# Mutating a nanobody against the Tir chaperone family protein CesT

Target, CesT from Burkholderiales: MGTQKFASVLKEFSQLVGFEEFDALAKGAKLKIDDYVVSFIPGAGDDEDNLRVYVDLGPLVGDAAEGLRTLMELNFMLSAAGRLVVCTHPTTHNVFLIFRYALDQNASGQALLDTTLRSISELGYEVQTLAA

Starting nanobody: QVQLQESGGGLVQAGGSLRLSCTTSGLTLSGYLLSWFRQAPGEEREFVGAIRWIGGSTDYADSVKGRFTISRDNAKNTFYLQMNSLKTEDTAVYYCAAKAIIYLEGDEPKKYWGQGTQVTVSS

The two are predicted to dock like this:
Amino acid sequence: MGTQKFASVLKEFSQLVGFEEFDALAKGAKLKIDDYVVSFIPGAGDDEDNLRVYVDLGPLVGDAAEGLRTLMELNFMLSAAGRLVVCTHPTTHNVFLIFRYALDQNASGQALLDTTLRSISELGYEVQTLAA
Amino acid sequence: QVQLQESGGGLVQAGGSLRLSCTTSGLTLSGYLLSWFRQAPGEEREFVGAIRWIGGSTDYADSVKGRFTISRDNAKNTFYLQMNSLKTEDTAVYYCAAKAIIYLEGDEPKKYWGQGTQVTVSS
């Protein structure tokens, strides 16, 4: 169920942006949006009706304590909406933007593209001073 | 397939204004970094400015900041360079360009160029 919707939405996304290989993203390929590496990961188990979007914003820049405090405060403000998380990766320590996209009847490649790019736009400039 | 065509170039007096258009076919503007470059005789091509599809943010070369503005009309598949307070130093062939901002990791982003339009600023 979720796997079929996941693959179909990513195929639509790929066609919209002009990829020649329409199934690459569903097979686990990553994409670049500007300089950011983006991963689309299918939900599993109880989360199988969602697609997770991971945006790697790069390493934290500047003073680490100040940067981490800023990320935690931003994450506090974002909690009211409940859709976005900013954090650091436990292994690479890069700054990440993470959100879920529902694979419901309204899901489409266009909607995934719009949501992903809006999310990056809203946080990209603010977070860019914290990450390279 | 993909084509970019500049228009709107010409002769204008210093202090005047001119608007260039870049009409595109075979691409959707929202997936590209849209840029203007220029090249004066005997010089290397130089960056003029760019507009990102996300949020409409713009970036300009120092020599044109405050005088030039980039905008786009996605419905017409066209983006623009509004040039105000023109100087003789702005005389050049102006090129539009589009670089894919969304591509598979490991690939090179596709980049397309227009054929150029002459802008001549007389004193």
């Amino acid at each position: 169920m979720g796997t079929q919707k996941f693959a179909s939405v990513l195929k639509e996304f790929s066609q919209l942006v002009g990829f020649e290989e329409f199934d690459a993203l569903a097979k686990g390929a990553k994409l670049k949006i500007d300089d950011y590496v983006v991963s689309f990961i299918p939900g599993a188990g109880d989360d199988e009706d969602n697609l997770r979007v991971y945006v790697d914003l790069g390493p934290l820049v500047g003073d680490a304590a100040e940067g981490l405090r800023t990320l935690m405060e931003l994450n506090f403000m974002l909690s009211a909406a409940g859709r976005l998380v900013v954090c650091t990766h436990p292994t690479t320590h890069n700054v990440f933007l993470i959100f879920r996209y529902a694979l419901d009847q309204n899901a489409s490649g266009q909607a995934l593209l719009d949501t992903t790019l809006r999310s990056i736009s809203e946080l990209g400039y603010e977070v860019q001073t914290l990450a390279a | 397939q993909v084509q970019l065509q500049e228009s709107g170039g010409g002769l204008v007096q210093a202090g005047g204004s001119l608007r260039l258009s870049c009409t595109t076919s075979g691409l959707t503007l929202s997936g590209y970094l849209l840029s203007w470059f220029r090249q004066a005789p005997g010089e290397e091509r130089e960056f003029v400015g760019a507009i990102r599809w996300i949020g409409g943010s713009t970036d300009y070369a120092d020599s044109v900041k405050g005088r030039f503005t980039i905008s786009r009309d996605n419905a017409k598949n066209t983006f623009y360079l509004q040039m105000n307070s023109l100087k003789t130093e702005d005389t050049a062939v102006y090129y539009c360009a589009a670089k894919a901002i969304i591509y598979l990791e490991g690939d090179e982003p596709k980049k397309y160029w227009g054929q150029g339009t002459q802008v001549t600023v007389s004193s």

The site combined a target strand around K30–D34 with hydrophobic residues on nearby helices and loops, including V17, F19, L25 and L117. The binder's CDR3 ran along the strand, with I101, Y103 and E105 making backbone hydrogen bonds to target D34, K32 and K30. Binder I102 lay against target V17 and I33, and binder L104 against target F19, A24 and L25. In CDR2, W53 and I54 rested on target L117. Salt bridges joined binder R52 to target D34 and binder K110 to target E20.

All structures and binding outcomes here were computed, and none was measured in the lab. Numbering is sequential along each chain, not by an antibody scheme. Each candidate carried binder mutations and was compared with the parent sequence, the best design up to that point.

## I102V, Y103R and E105Y

This candidate was predicted to bind on par with the parent sequence, which was retained. The smaller V102 kept target V17 and I33 and added F13 and F19, while binder Y105 added packing on target K32. Binder R103 preserved its backbone bond but put a positive charge near that lysine. The pose shifted, with CDR2 leaving target L117 and S121 and binder S30 and I54 reaching target L16. Gains and losses may have cancelled.

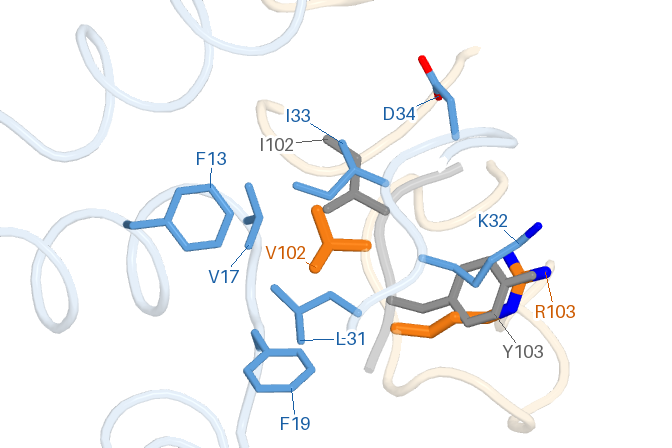
I102V and Y103R near target F13, V17, F19 and K32, with old side chains gray, new ones orange and target residues blue. Only one of the repeated predictions is pictured each time, with dashes for its possible hydrogen bonds; the text counts only contacts that most of the models share.

## S57G and Y103F

Predicted binding dropped sharply with S57G and Y103F, and no reliable pose emerged. Binder S57 in CDR2 had made no lasting target contact, and Y103, which lay on target K32, lost only a hydroxyl. The old contacts did not explain so large a drop.

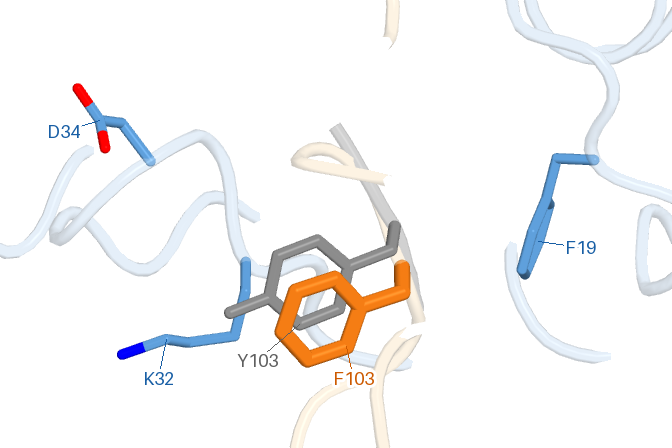
Y103F with target F19, K32 and D34.

## L33R, Y103R and E105Y

With these mutations, the binder was expected to hold the target far more loosely, and its placement became uncertain. Both CDR3 changes had been tolerated alongside I102V. Binder L33 in CDR1 had no steady target contact, so arginine there may have disturbed the nanobody's own loops, though the absence of I102V could also have mattered.

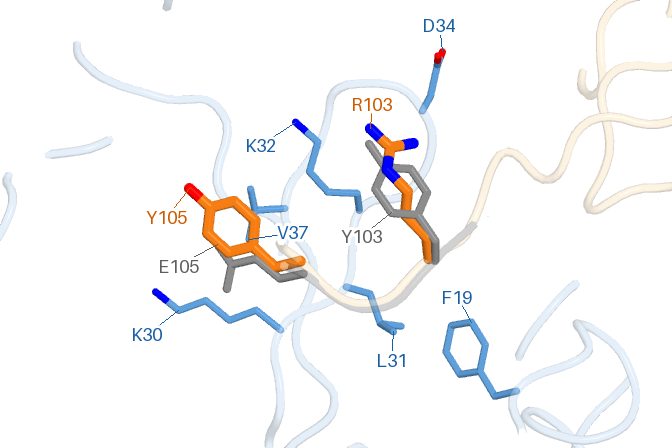
E105Y and Y103R near target K30, K32, D34 and V37.

## G55L and Y103W

The G55L/Y103W candidate showed weaker predicted binding than the parent sequence. In CDR2, G55 had grazed target S121, whereas leucine packed on target L117. Binder W103 kept its backbone bond and spread across target K32 and D34. However, the pose moved, and binder W53 and I54 lost their helix contacts. The added bulk seemed to displace existing packing.

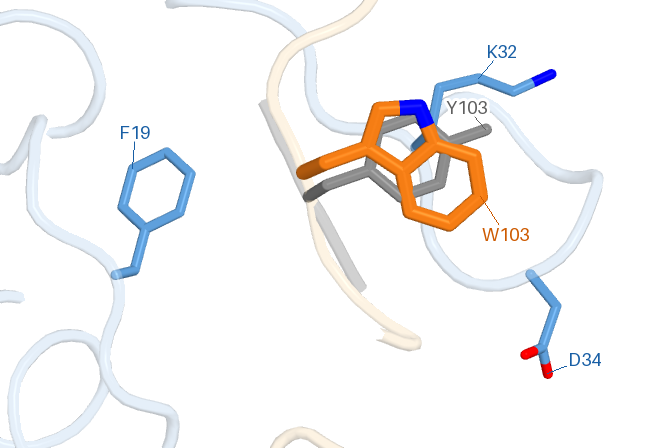
Y103W beside target F19, K32 and D34.

## I54F, I101N and E105D

Modelled binding went down for this combination. Binder D105 gained a salt bridge with target K32, and binder N101 kept the backbone bond to target D34. But binder F54 held only target L117, giving up S121, and binder L104 slid from target A24 and L25 toward E21. The new charge pair apparently could not offset the other changes.

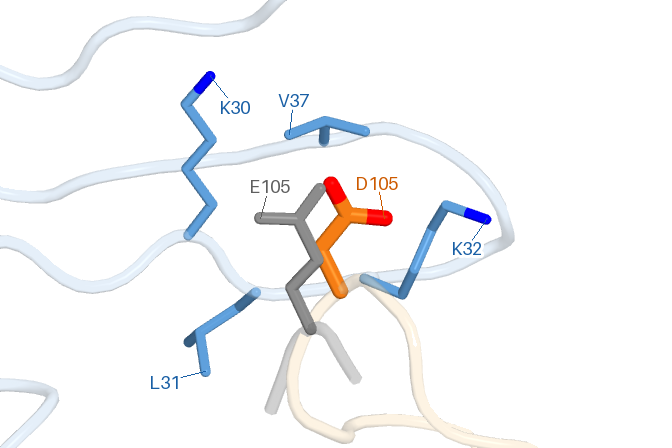
E105D with target K30, L31, K32 and V37.

## I54F, I102R and L104W

Once these mutations were made, predicted binding became far weaker, with no dependable pose. Binder I102 and L104 had faced the hydrophobic surface around target V17, F19, L25 and I33. A charge and a much larger ring plausibly fitted poorly there, although I54F in CDR2 may have contributed.

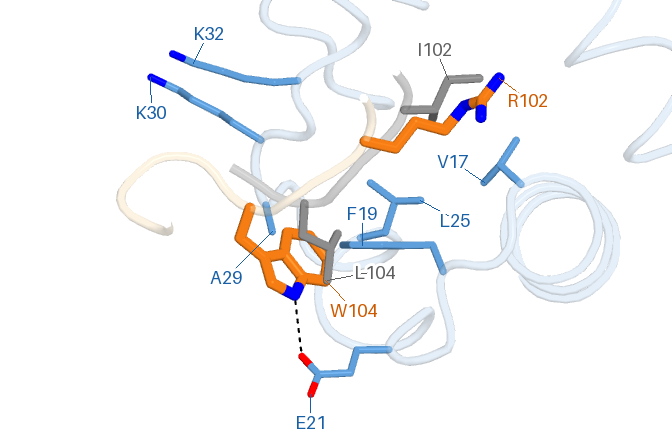
L104W and I102R near target V17, F19 and L25.

## I54S, I101Y and E105Y

This candidate was predicted to bind more strongly and became the parent sequence. Binder Y101 added packing on target I33 and D34, and binder Y105 added target K32 to its contacts with K30 and V37. Both kept their backbone bonds, so the rings plausibly reinforced the strand pairing by covering neighboring side chains.

The pose shifted, bringing binder T28 onto target V17 and G18. Binder S54 only brushed the helix, W53 left target L117, and binder L104 traded target A24 and L25 for E21. No single mutation could be credited.

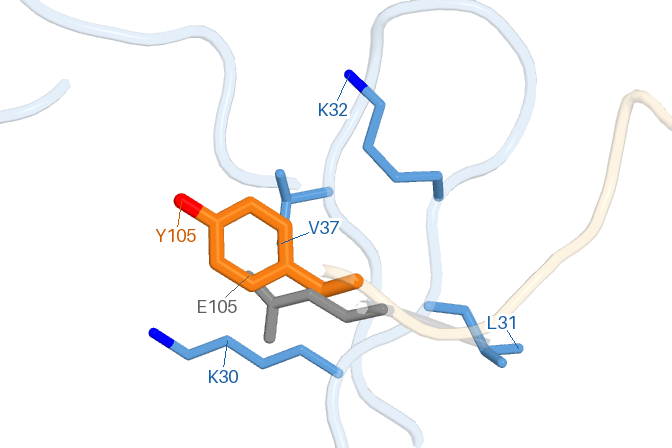
E105Y beside target K30, L31, K32 and V37.

## G31T and S54R

Computed binding rose with G31T and S54R, and both were carried into the parent sequence. In CDR1, threonine packed on target V17, which glycine had scarcely reached. In CDR2, the long arginine hydrogen-bonded to the backbone of target I120.

In the shifted pose, binder W53 regained target L117 and hydrogen-bonded to target D34, while binder R52 lost its salt bridge there. Binder T28 exchanged its packing for a hydrogen bond to the backbone of target L16. Together, the mutations appeared to secure the loops flanking CDR3.

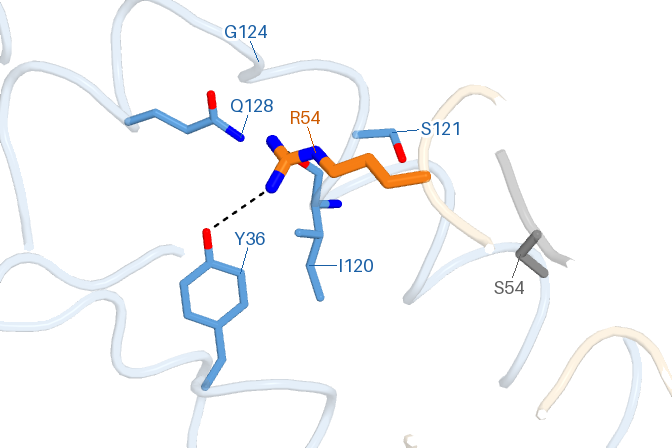
S54R near target Y36, I120, S121 and G124, with the old binder laid onto the new pose.

## Y101K, I102F and Y103I

With this stretch of CDR3 replaced, the binder was expected to bind far more loosely and could not be placed reliably. Both tyrosines along the target strand were gone, and phenylalanine may have crowded the space that binder I102 occupied against target F13, V17 and I33.

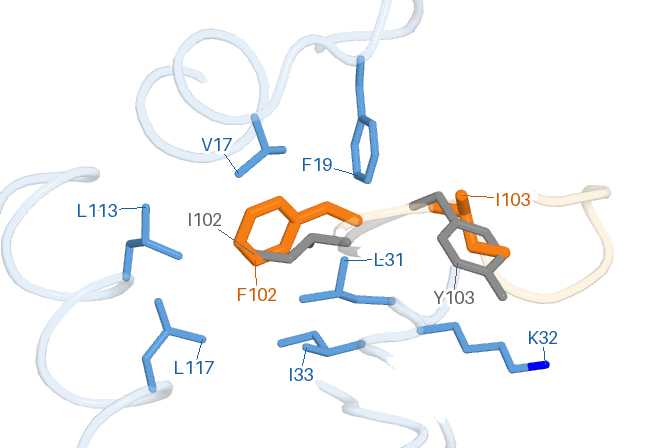
I102F and Y103I among target V17, F19, K32 and I33.

## T28S and Y105S

The T28S/Y105S candidate had weaker predicted binding than the parent sequence. Binder S28 lost both the hydrogen bond and the packing at target L16. Binder S105 kept its backbone bond and its contacts with target K30 and L31, but no longer reached K32 or V37. Binder R54 and K110 also let go of target I120 and E20. The smaller side chains probably left too little surface in contact.

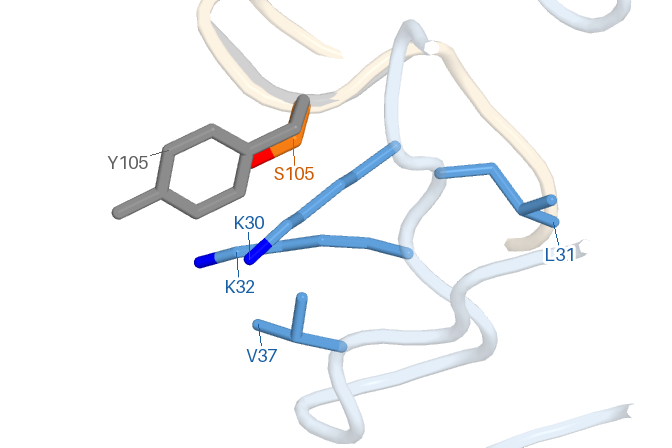
Y105S with target K30, L31, K32 and V37.

## R54I, A100G and Y101I

Predicted binding fell steeply for this candidate, which restored two starting residues. Binder I54 packed on target L117 in place of the hydrogen bond to target I120. Binder I101 kept its backbone bond but lost the packing on target I33. The salt bridge from binder R52 to target D34 returned without rescuing the result. Binder position 100 had no steady contact either way, though glycine may have loosened CDR3.

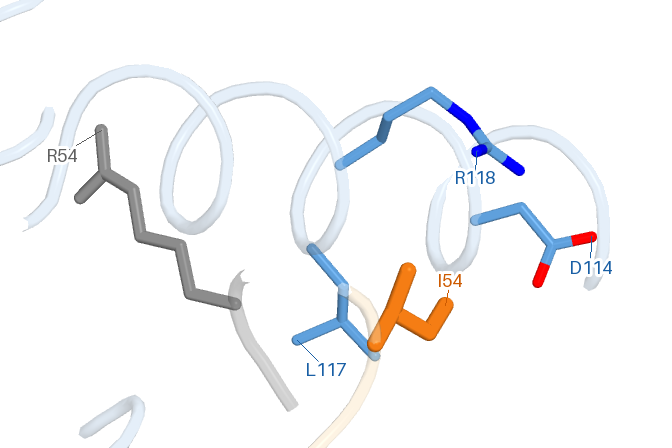
R54I near target D114, L117 and R118, with the old binder laid onto the new pose.

## Y101L and I102E

With Y101L and I102E in place, modelled binding was far weaker and no credible pose remained. Leucine removed the ring that had lain on target I33. Glutamate put a charge where isoleucine had met target F13, V17 and I33, and burying a carboxylate there was likely costly.

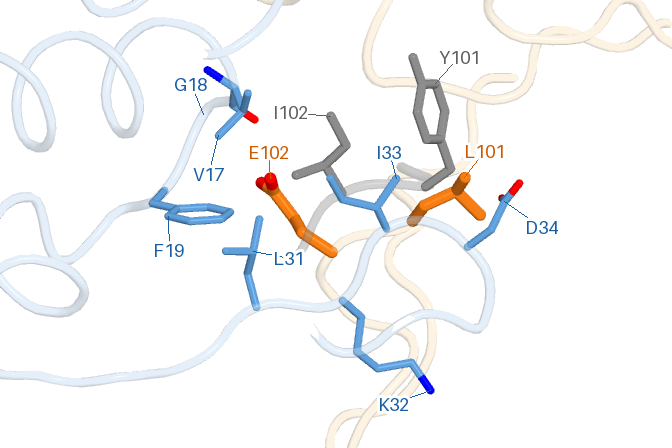
I102E and Y101L near target V17, F19, I33 and D34, with the variant laid onto the earlier design's pose.

## L104D and K110H

This candidate was expected to bind far more weakly than the parent sequence, and its pose was unresolved. Aspartate was a poor chemical match for target F19, A24 and L25, where the leucine had sat. Histidine, shorter than lysine and mostly neutral, was unlikely to preserve the salt bridge to target E20.

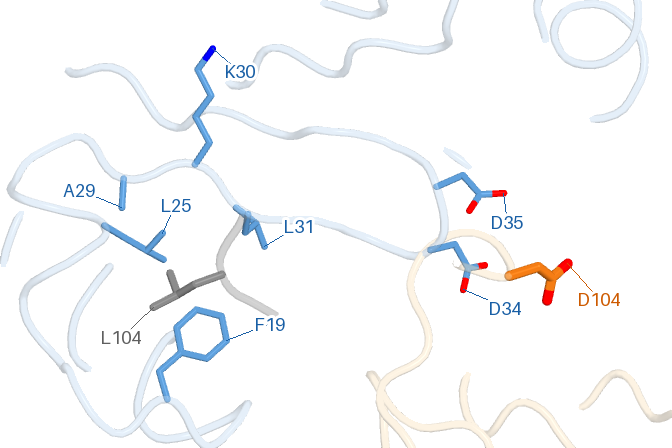
L104D near target F19, L25 and A29, with the variant laid onto the earlier design's pose.

## Y32P and R54K

Computed binding declined sharply with Y32P and R54K, leaving no trustworthy pose. Binder Y32 had only grazed target V17, but proline could have distorted CDR1. Lysine kept the charge at binder position 54 while lacking the guanidinium group that may have suited the backbone of target I120.

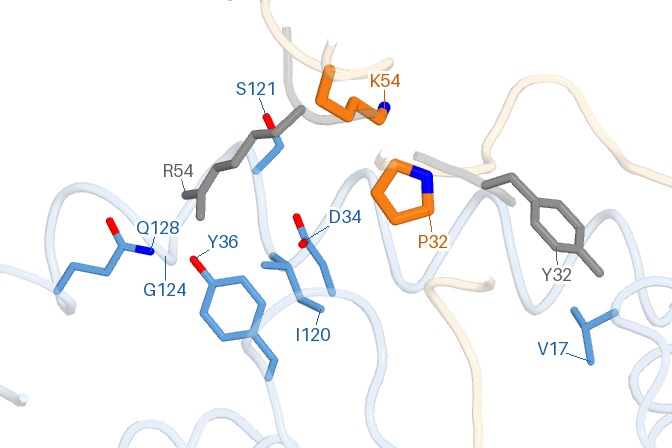
R54K and Y32P with target V17, D34, Y36 and I120.

## L34G, Y103R and K110Y

Once these mutations were introduced, the binder was predicted to hold far more loosely, without a settled pose. Binder L34 had no regular target contact, so glycine may have weakened the nanobody's own packing. Binder K110Y removed the charge paired with target E20. Y103R risked repelling target K32, although an earlier candidate had tolerated it.

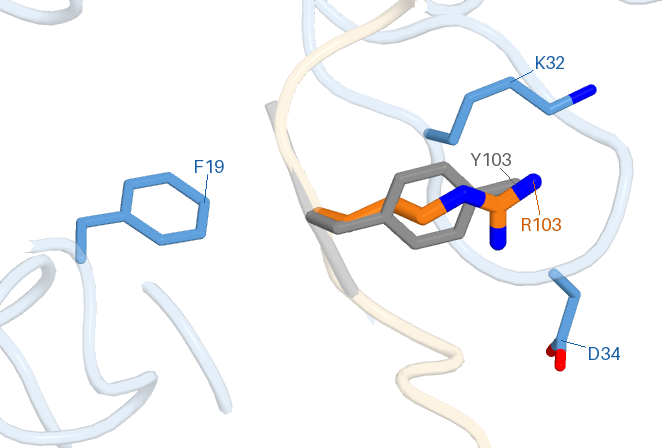
Y103R near target F19, K32 and D34.

## I102V and L104F

The I102V/L104F candidate showed weaker modelled binding than the parent sequence. Binder V102 touched the same residues as isoleucine, and binder F104 extended its contacts to target E21, A29 and L31. Yet binder W53 and R54 both lost target I120, and binder Y105 lost target L31. The broader local packing seemed to come at the expense of the fit elsewhere.

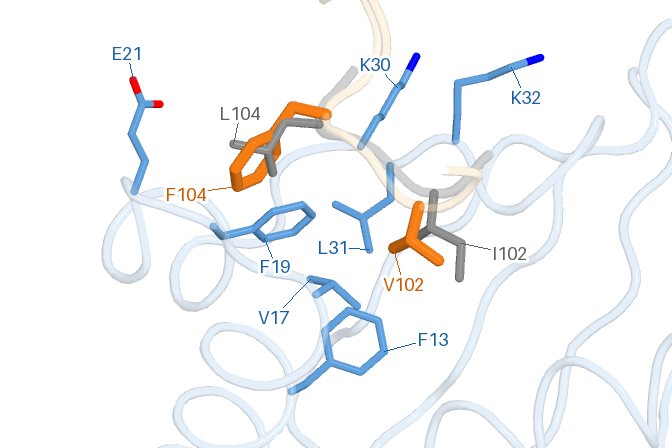
L104F and I102V among target F13, V17, F19, E21 and L31.

## Y32L and L104I

Predicted binding went down with this pair. Binder L32 lost the tyrosine's faint contact with target V17. Binder I104 kept target F19 and L25 but exchanged A24 for A29. The hydrogen bonds from binder T28 and R54 to target L16 and I120 disappeared, suggesting that modest shape changes could unsettle the flanking loops.

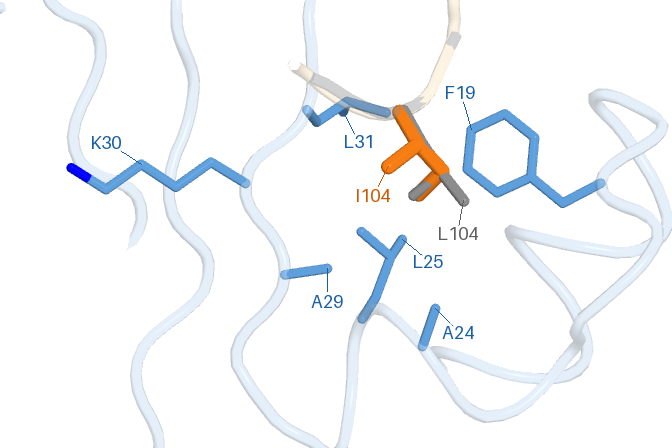
L104I beside target F19, A24, L25 and A29.

## The resulting design

Best overall sequence: QVQLQESGGGLVQAGGSLRLSCTTSGLTLSTYLLSWFRQAPGEEREFVGAIRWRGGSTDYADSVKGRFTISRDNAKNTFYLQMNSLKTEDTAVYYCAAKAYIYLYGDEPKKYWGQGTQVTVSS

This was the parent sequence established by G31T and S54R. It differed from the start by G31T, I54R, I101Y and E105Y. Its predicted binding was far better than the starting nanobody's, although the modelled interface was only moderately confident.

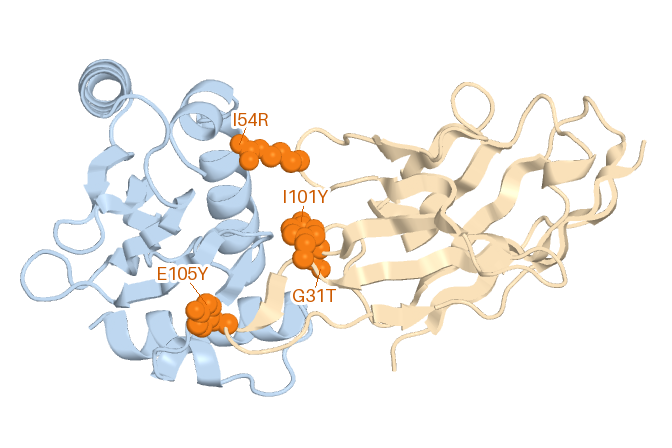
The final complex, with the target pale blue, the binder pale orange and side chains that differ from the start as orange spheres.

## What this target wants from a binder

The predictions favored a CDR3 paired through its backbone with target K30, K32 and D34, with tyrosines at binder positions 101, 103 and 105 covering that strand. Between them, they favored medium-sized aliphatic residues: binder I102 against target F13, V17 and I33, and binder L104 against target F19, A24 and L25.

Around this core, the preferred design used binder T28 and T31 at target L16 and V17, binder W53 across target D34, L117 and I120, and binder R54 to reach the backbone of target I120. Binder K110 supplied a positive partner for target E20.

The predictions disfavored candidates with charges or large rings at binder positions 102 and 104, and those with drastic changes at binder positions 32–34. Gaining a salt bridge to target K32 or D34 was not enough to improve a candidate. Because mutations always came in groups, these preferences remained inferences about individual positions.